The target is the lysozyme inhibitor LprI N-terminal domain-containing protein from Methyloceanibacter methanicus.

Target sequence: MLIVAWLLSLSVLSANADPEDGPDRLEAANKVIKKKSEELRTRCLENPDIYLPSDAPDYLQGELYERFCWCYGVNSARMGMAELIRKGADGVKSVRTADRYAHAKCYQQAVELGKQQ

Starting antibody Fv, with heavy chain (HC) and light chain (LC) each numbered sequentially: VH: DVQLQESGPSLVKPSQTLSLTCSVTGDSVSSKSWSWIRKFPGNRLEYMGYVYRSGYVVYNPSLKSRISITRDTSKNQYYLDLNSVTTEDTATYYCANGNLDYWGQGTLVTVSA VL: DIVLTQSPATLSVTPGNSVSLSCRASQSVRSRLHWYQQKSHESPRLLIKFASKLASGIPSRFSGSGSGTDFTLSINSVETEDFGMYFCQQNLTSVWTFGGGTKLEIK

Computed backbone of the complex, before any changes:
Amino acid sequence: MLIVAWLLSLSVLSANADPEDGPDRLEAANKVIKKKSEELRTRCLENPDIYLPSDAPDYLQGELYERFCWCYGVNSARMGMAELIRKGADGVKSVRTADRYAHAKCYQQAVELGKQQ
Amino acid sequence: DVQLQESGPSLVKPSQTLSLTCSVTGDSVSSKSWSWIRKFPGNRLEYMGYVYRSGYVVYNPSLKSRISITRDTSKNQYYLDLNSVTTEDTATYYCANGNLDYWGQGTLVTVSA
Amino acid sequence: DIVLTQSPATLSVTPGNSVSLSCRASQSVRSRLHWYQQKSHESPRLLIKFASKLASGIPSRFSGSGSGTDFTLSINSVETEDFGMYFCQQNLTSVWTFGGGTKLEIK
């Protein structure tokens, strides 16, 4: 599902693939990134049993969990878009890797923030 | 200290919209997450939904077609609207913070003709 | 939805004796299981968070144990102020659910 949604996003960017269309291409990419970030964040917020690692500390809930989901959504969307722009449809595997990295990075940041209270 | 207080009608007719207000003191409604819970006759508790700090709301799916939770940061309040009520919606309604460690006093709402 | 089944429905106890209340989940909730007390005409009060952590201001005669699907709230030497309803609640999934409650009453 995530990969199919990214491929649909790629078709929007294909209309603006020419590097010399820089401002228009950047604006289109930013719109896709924003929409995708919101979709990923929503999925994270609605599915904590999927997105919380099994060893997650107890304090990773409520507002801290929300911050984790926002971080994850933004980072996965930005990094995934960067891979699709660079590799086109051949970037699908790299999008999955970027998603896992964004999840791990944002999880680590949320855990550290919770330790500071 | 965070304090929450429910307000609204105690009697609502079937098919109408039940509208409740939670007034929050001791914290900003926009900086935290907040919940609505209800307790039916017979002591069954039901989680209704909560609003995240961002304004995103997660609802109990059993209520999703007729529930709305909103906020007003200028009044430091958040709201419950429950549409198309029936006598089965008669309950004590509680507002609470997101972690459910601060609860309002609760307000009994009776749905009857 | 994760169903939480509490047993017994009613538990009669003489003050000074100890009791254990059961909460069983239909699927694992890990340790994201919490216990609340509600006395007559009061709002629920958090007793135990995350299966075993005593909430602030709660007497040490209360304790919790378990993980996964089986959870226990224990009250060592019940006091007269402890009578009332006890509920378990899970927040692992986005649809938070409560158990049906156990009424603790004087024998």

All structures and outcomes here are computed predictions rather than measurements, and real binding may differ.

## Round 1: HC 53

HC R53V is expected to enhance affinity. The arginine sits near target R67, putting like charges together. Valine keeps the backbone hydrogen bond to target E66 and adds packing against E63. Relief of the repulsion probably helps, and this design becomes the template for further edits.

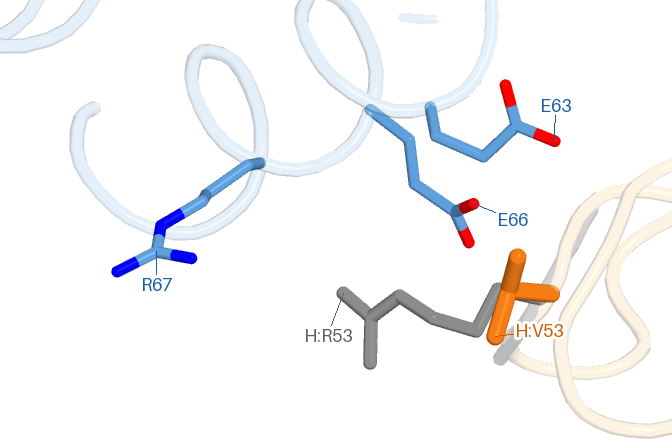
HC R53V, with the old side chain in gray, the new one in orange, and target E63, E66 and R67 in blue. Each close-up shows one of several predicted models, with close polar atoms joined by dashes; the text counts only contacts that most of the models share.

## Round 2: HC 52 and 54, LC 30

HC Y52R + HC S54E + LC R30V is expected to reduce affinity greatly. In the template, HC Y52 rests against target L45 and E66, HC S54 hydrogen-bonds to E66, and LC R30 bonds to the target backbone at D49, L52 and P53. The variant cannot be placed reliably, and no single edit can be blamed. The template stays.

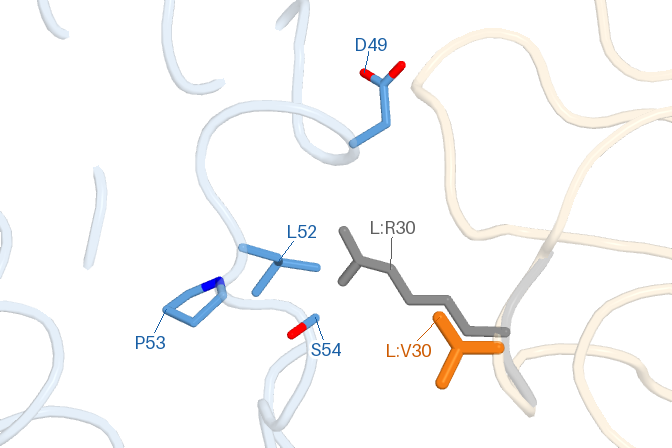
LC R30V, overlaid on the template's pose, with target D49, L52, P53 and S54.

## Round 3: HC 56, LC 32 and 50

HC Y56M + LC R32I + LC F50Y is expected to be a much weaker binder and is dropped. Methionine cannot reproduce the hydrogen bond from HC Y56 to target E46, nor isoleucine those from LC R32 to the target backbone at P57 and L60. These losses may contribute, but the variant's binding mode is uncertain.

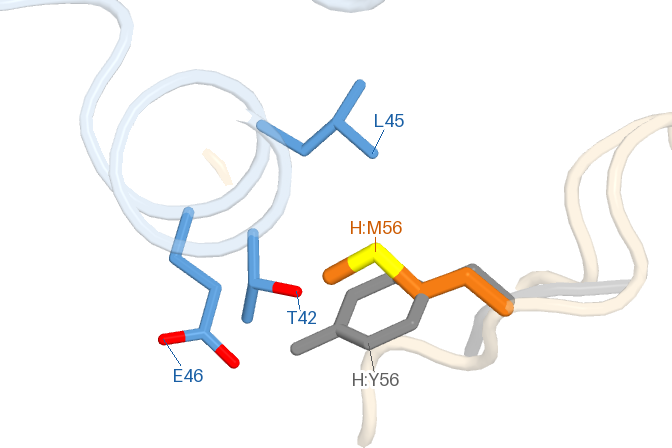
HC Y56M beside target T42, L45 and E46.

## Round 4: HC 52 and 54, LC 93

HC Y52N + HC S54G + LC T93A is expected to reduce affinity sharply. The edits shrink side chains that meet target L45, E66, W70 and D49. Lost packing is a plausible cause, though no dependable structure confirms it. The template is unchanged.

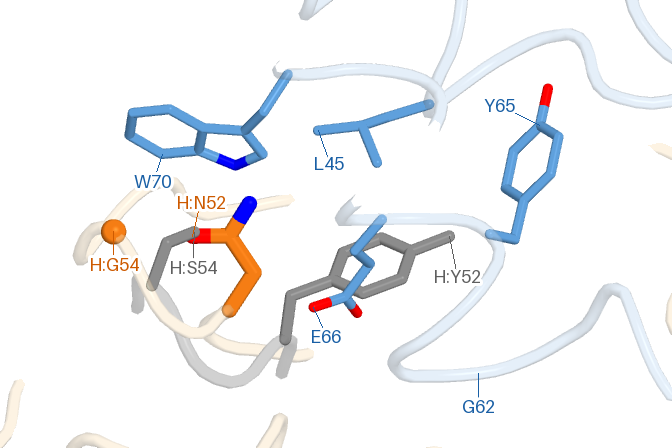
HC Y52N + HC S54G with target L45, G62, Y65, E66 and W70.

## Round 5: Methionine at LC 50

With LC F50M, the design is expected to be a weaker binder. Phenylalanine lies against target D58 and Q61, whereas methionine retains only D58. New packing of HC K32 against target E63 and LC K53 against D58 apparently fails to compensate, so phenylalanine stays.

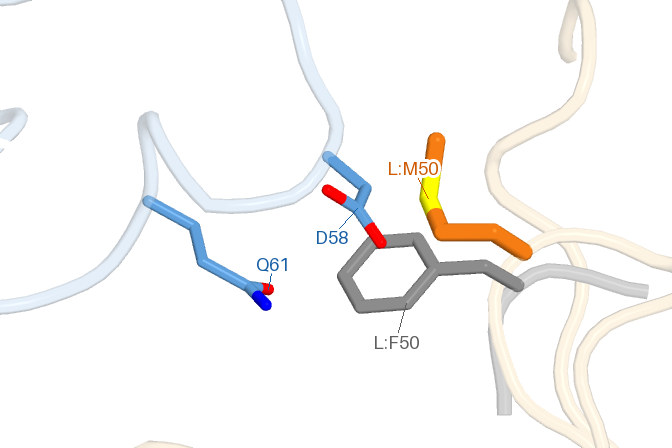
LC F50M beside target D58 and Q61.

## Round 6: Arginine at LC 50

LC F50R is expected to reduce affinity greatly and is rejected. A positive charge might seem to suit target D58, but LC K53 already forms a salt bridge there. The ring that contacts D58 and Q61 is gone, and the arginine's own contacts are unresolved.

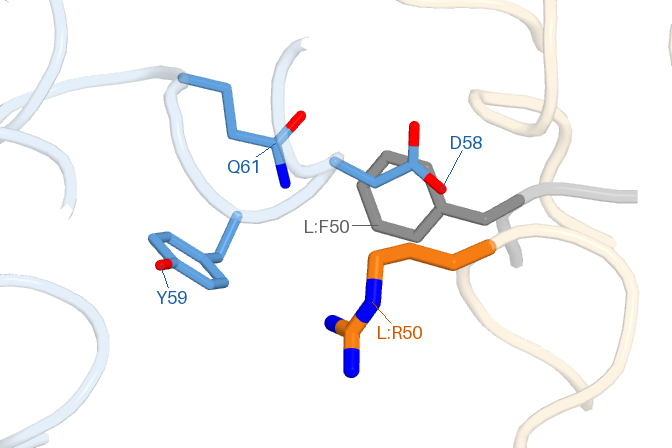
LC F50R with target D58, Y59 and Q61.

## Round 7: Tyrosine at LC 50

LC F50Y alone is expected to give a much weaker binder, so it could account for round 3 without clearing the other edits there. It adds only a hydroxyl to the ring facing target D58 and Q61. With no reliable placement, contacts do not explain the loss. The template stands.

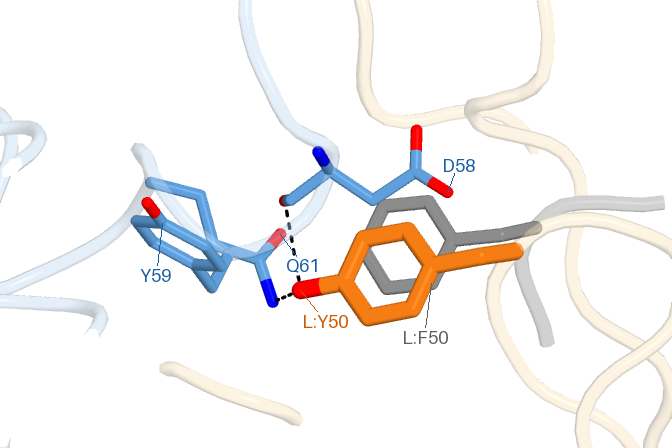
LC F50Y with target D58, Y59 and Q61.

## Round 8: HC 56, LC 50 and 92

A large reduction in affinity is expected from HC Y56R + LC F50K + LC L92V. The edits remove the aromatic rings beside target L45 and Q61 and shorten the side chain touching target D49. The resulting complex is uncertain and the effects cannot be separated. None is kept.

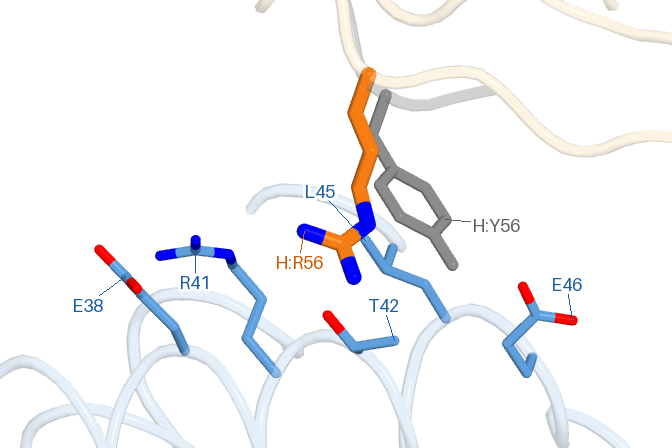
HC Y56R, overlaid on the template's pose, with target E38, R41, T42, L45 and E46.

## Round 9: Leucine at LC 50

LC F50L is expected to be a much weaker binder and is discarded. No trustworthy structure shows how leucine meets target D58 and Q61, but the result suggests that hydrophobicity alone cannot replace the flat phenyl ring.

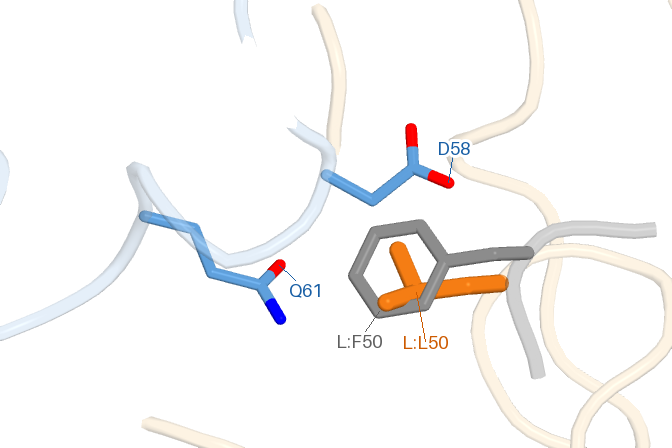
LC F50L beside target D58 and Q61.

## Round 10: Leucine at HC 56

HC Y56L is expected to reduce affinity. Tyrosine lies across target T42, L45 and E46 on a helix and hydrogen-bonds to E46. Leucine keeps only the L45 contact, probably because it is shorter and has no polar tip. Tyrosine stays.

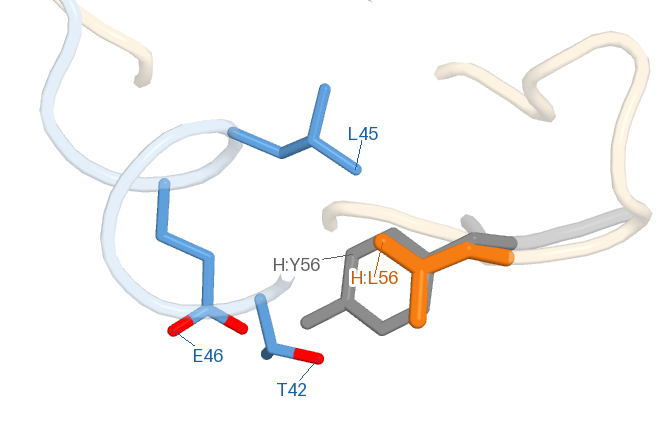
HC Y56L with target T42, L45 and E46.

## Round 11: HC 33

HC S33E is expected to make a stronger binder. Serine hydrogen-bonds to target E63, while glutamate packs against G62 and E63 and bonds to the E63 backbone. It also brings a negative charge near E63, a cost that the added contact seems to outweigh. The edit joins HC R53V in the template.

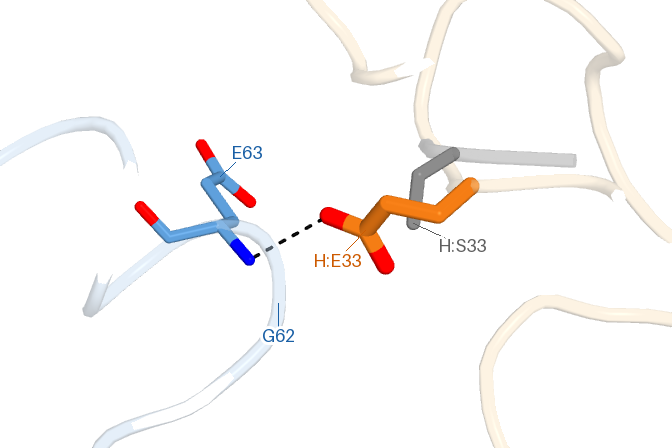
HC S33E beside target G62 and E63.

## Round 12: LC 32

LC R32Q is expected to reduce affinity sharply. Arginine hydrogen-bonds to the target loop backbone at P57 and L60, whereas the shorter, neutral glutamine makes no lasting contact. LC F50 also loses its packing with target Q61, and HC E33 with E63, while HC Y52 gains a bond to the target L45 backbone. This suggests that the arginine helps seat the wider interface, and it is retained.

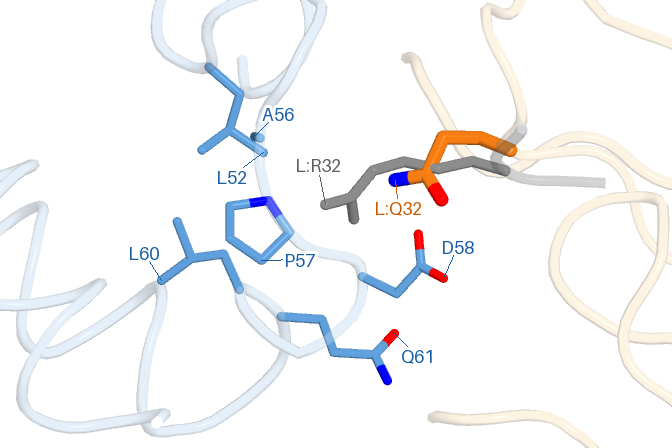
LC R32Q with target L52, A56, P57, D58, L60 and Q61.

## Round 13: Serine at LC 50

LC F50S is expected to be a weaker binder and is set aside. Like methionine, serine touches target D58 but loses Q61, which points to the value of that contact. The contacts do not explain why both are tolerated better than leucine or tyrosine.

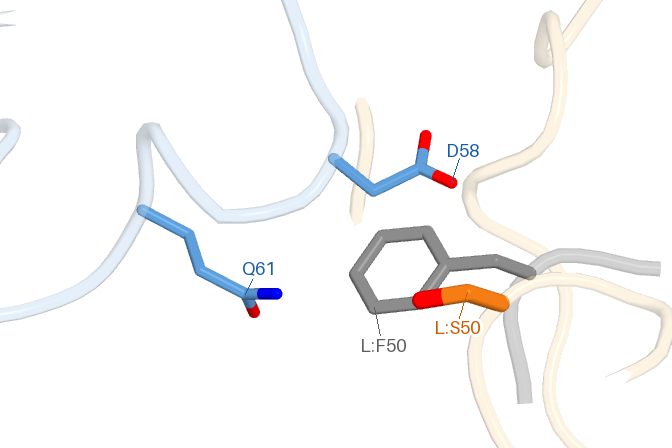
LC F50S beside target D58 and Q61.

## Round 14: Isoleucine at HC 56

HC Y56I is expected to reduce affinity greatly. Isoleucine keeps target L45 and picks up R41, but gives up T42 and E46, including the hydrogen bond. As with leucine, an aliphatic side chain appears to cover this helix poorly. The template is unchanged.

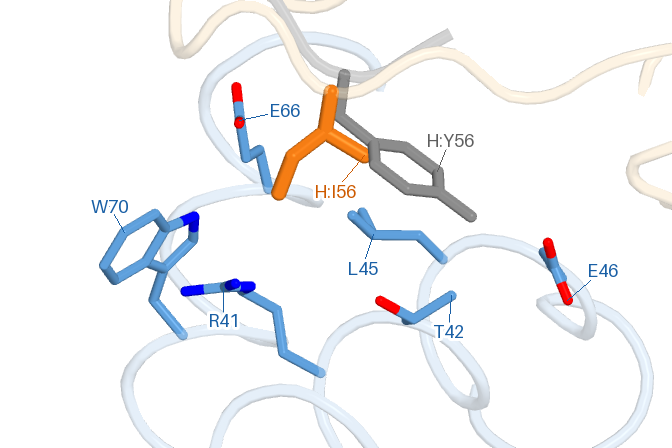
HC Y56I with target R41, T42, L45, E46, E66 and W70.

## Round 15: HC 52, 54 and 58

HC Y52F + HC S54R + HC V58L is expected to enhance affinity. HC F52 keeps the ring's contacts with target L45 and E66 but loses G62. HC R54 preserves the backbone hydrogen bond to E66 and trades serine's side-chain bond for packing against target E66 and W70, an acidic and aromatic pair that plausibly suits arginine. HC L58 settles against target E46, which valine only grazes. The edits share the credit and enter the template together.

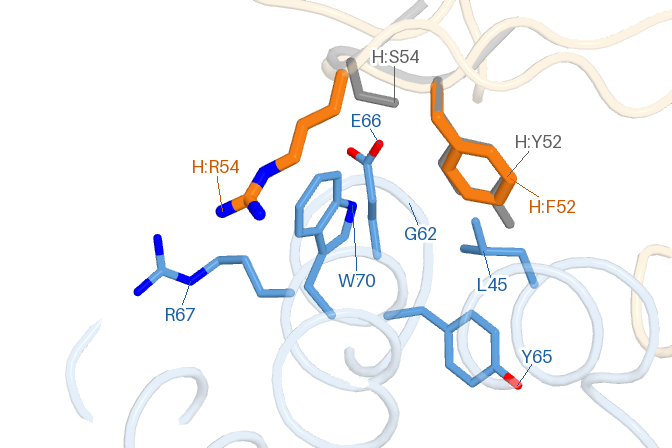
HC Y52F + HC S54R with target L45, G62, Y65, E66, R67 and W70.

## Round 16: HC 52

With HC F52A, a much weaker binder is expected. The ring spans target L45 and E66, while alanine merely brushes E66. HC Y56 also loses packing against target E46, and HC E33 leaves target E63 for the like-charged E66. The ring seems to support its neighbors as well as fill space, and it stays.

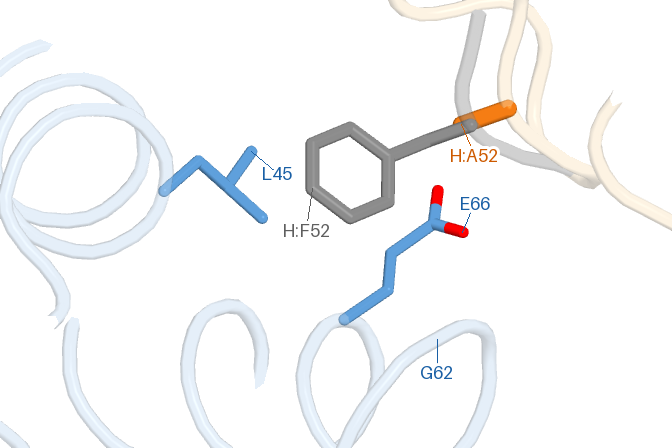
HC F52A with target L45, G62 and E66.

## Round 17: LC 30

LC R30G is expected to reduce affinity. Arginine bonds to the target backbone at D49, L52 and P53 and leans on target S54, while glycine holds no stable contact. A new hydrogen bond from LC S31 to target D58 may soften the loss, but the edit is not kept.

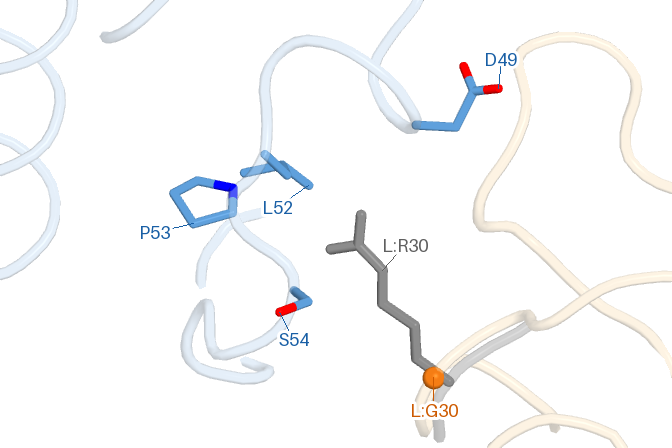
LC R30G with target D49, L52, P53 and S54.

## Round 18: HC 54

HC R54Y is expected to be a much weaker binder. A rigid ring may not fit where flexible arginine lies against target E66 and W70, although the variant's placement is too uncertain to confirm this. The template stands.

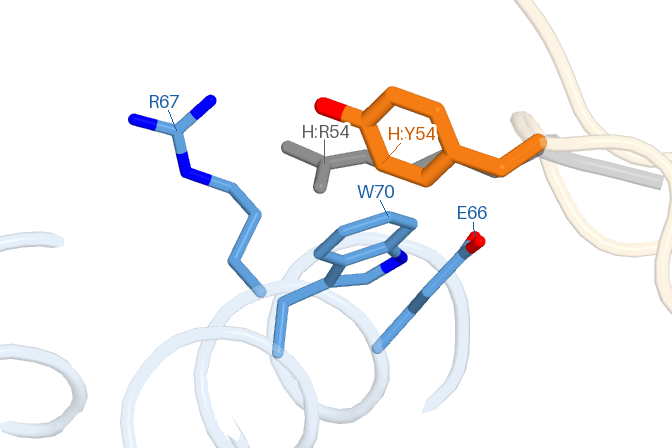
HC R54Y with target E66, R67 and W70.

## The resulting design

The best design is the round 15 template, carrying HC S33E + Y52F + R53V + S54R + V58L with the LC unchanged. It is expected to be a much stronger binder than the start, and its interface is predicted with confidence.

Final sequence: VH: DVQLQESGPSLVKPSQTLSLTCSVTGDSVSSKEWSWIRKFPGNRLEYMGYVFVRGYVLYNPSLKSRISITRDTSKNQYYLDLNSVTTEDTATYYCANGNLDYWGQGTLVTVSA VL: DIVLTQSPATLSVTPGNSVSLSCRASQSVRSRLHWYQQKSHESPRLLIKFASKLASGIPSRFSGSGSGTDFTLSINSVETEDFGMYFCQQNLTSVWTFGGGTKLEIK

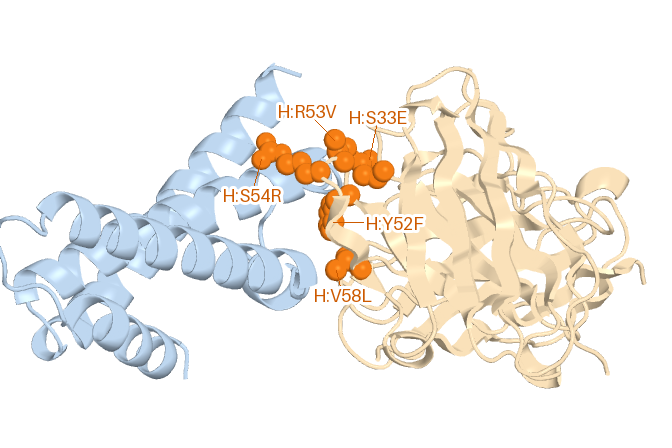
The final complex, with the target in pale blue, the binder in pale orange, and side chains that differ from the start as orange spheres.

## What this target wants

On the target's helices, the predictions favor an aromatic ring at HC 52 against L45 and E66, and tyrosine at HC 56 to cover T42, L45 and E46 and bond to E46. They prefer valine to arginine at HC 53, near target R67, and glutamate to serine at HC 33, despite the charge on target E63. HC R54 and L58 are supported only in combination with HC F52.

Along the target's loop, they favor arginines at LC 30 and especially LC 32 as long hydrogen-bond donors to the backbone, and phenylalanine at LC 50 against D58 and Q61. The salt bridge from LC K53 to target D58 and the bonds from LC N91 and HC N99 to target Q61 are modelled but untested by edits.

The predictions argue against alanine at HC 52, tyrosine at HC 54, branched aliphatic residues at HC 56, shortening LC R30 or R32, and every replacement tried for LC F50, even tyrosine. Although the site is acidic, local fit and hydrogen bonding appear to be better guides than net positive charge.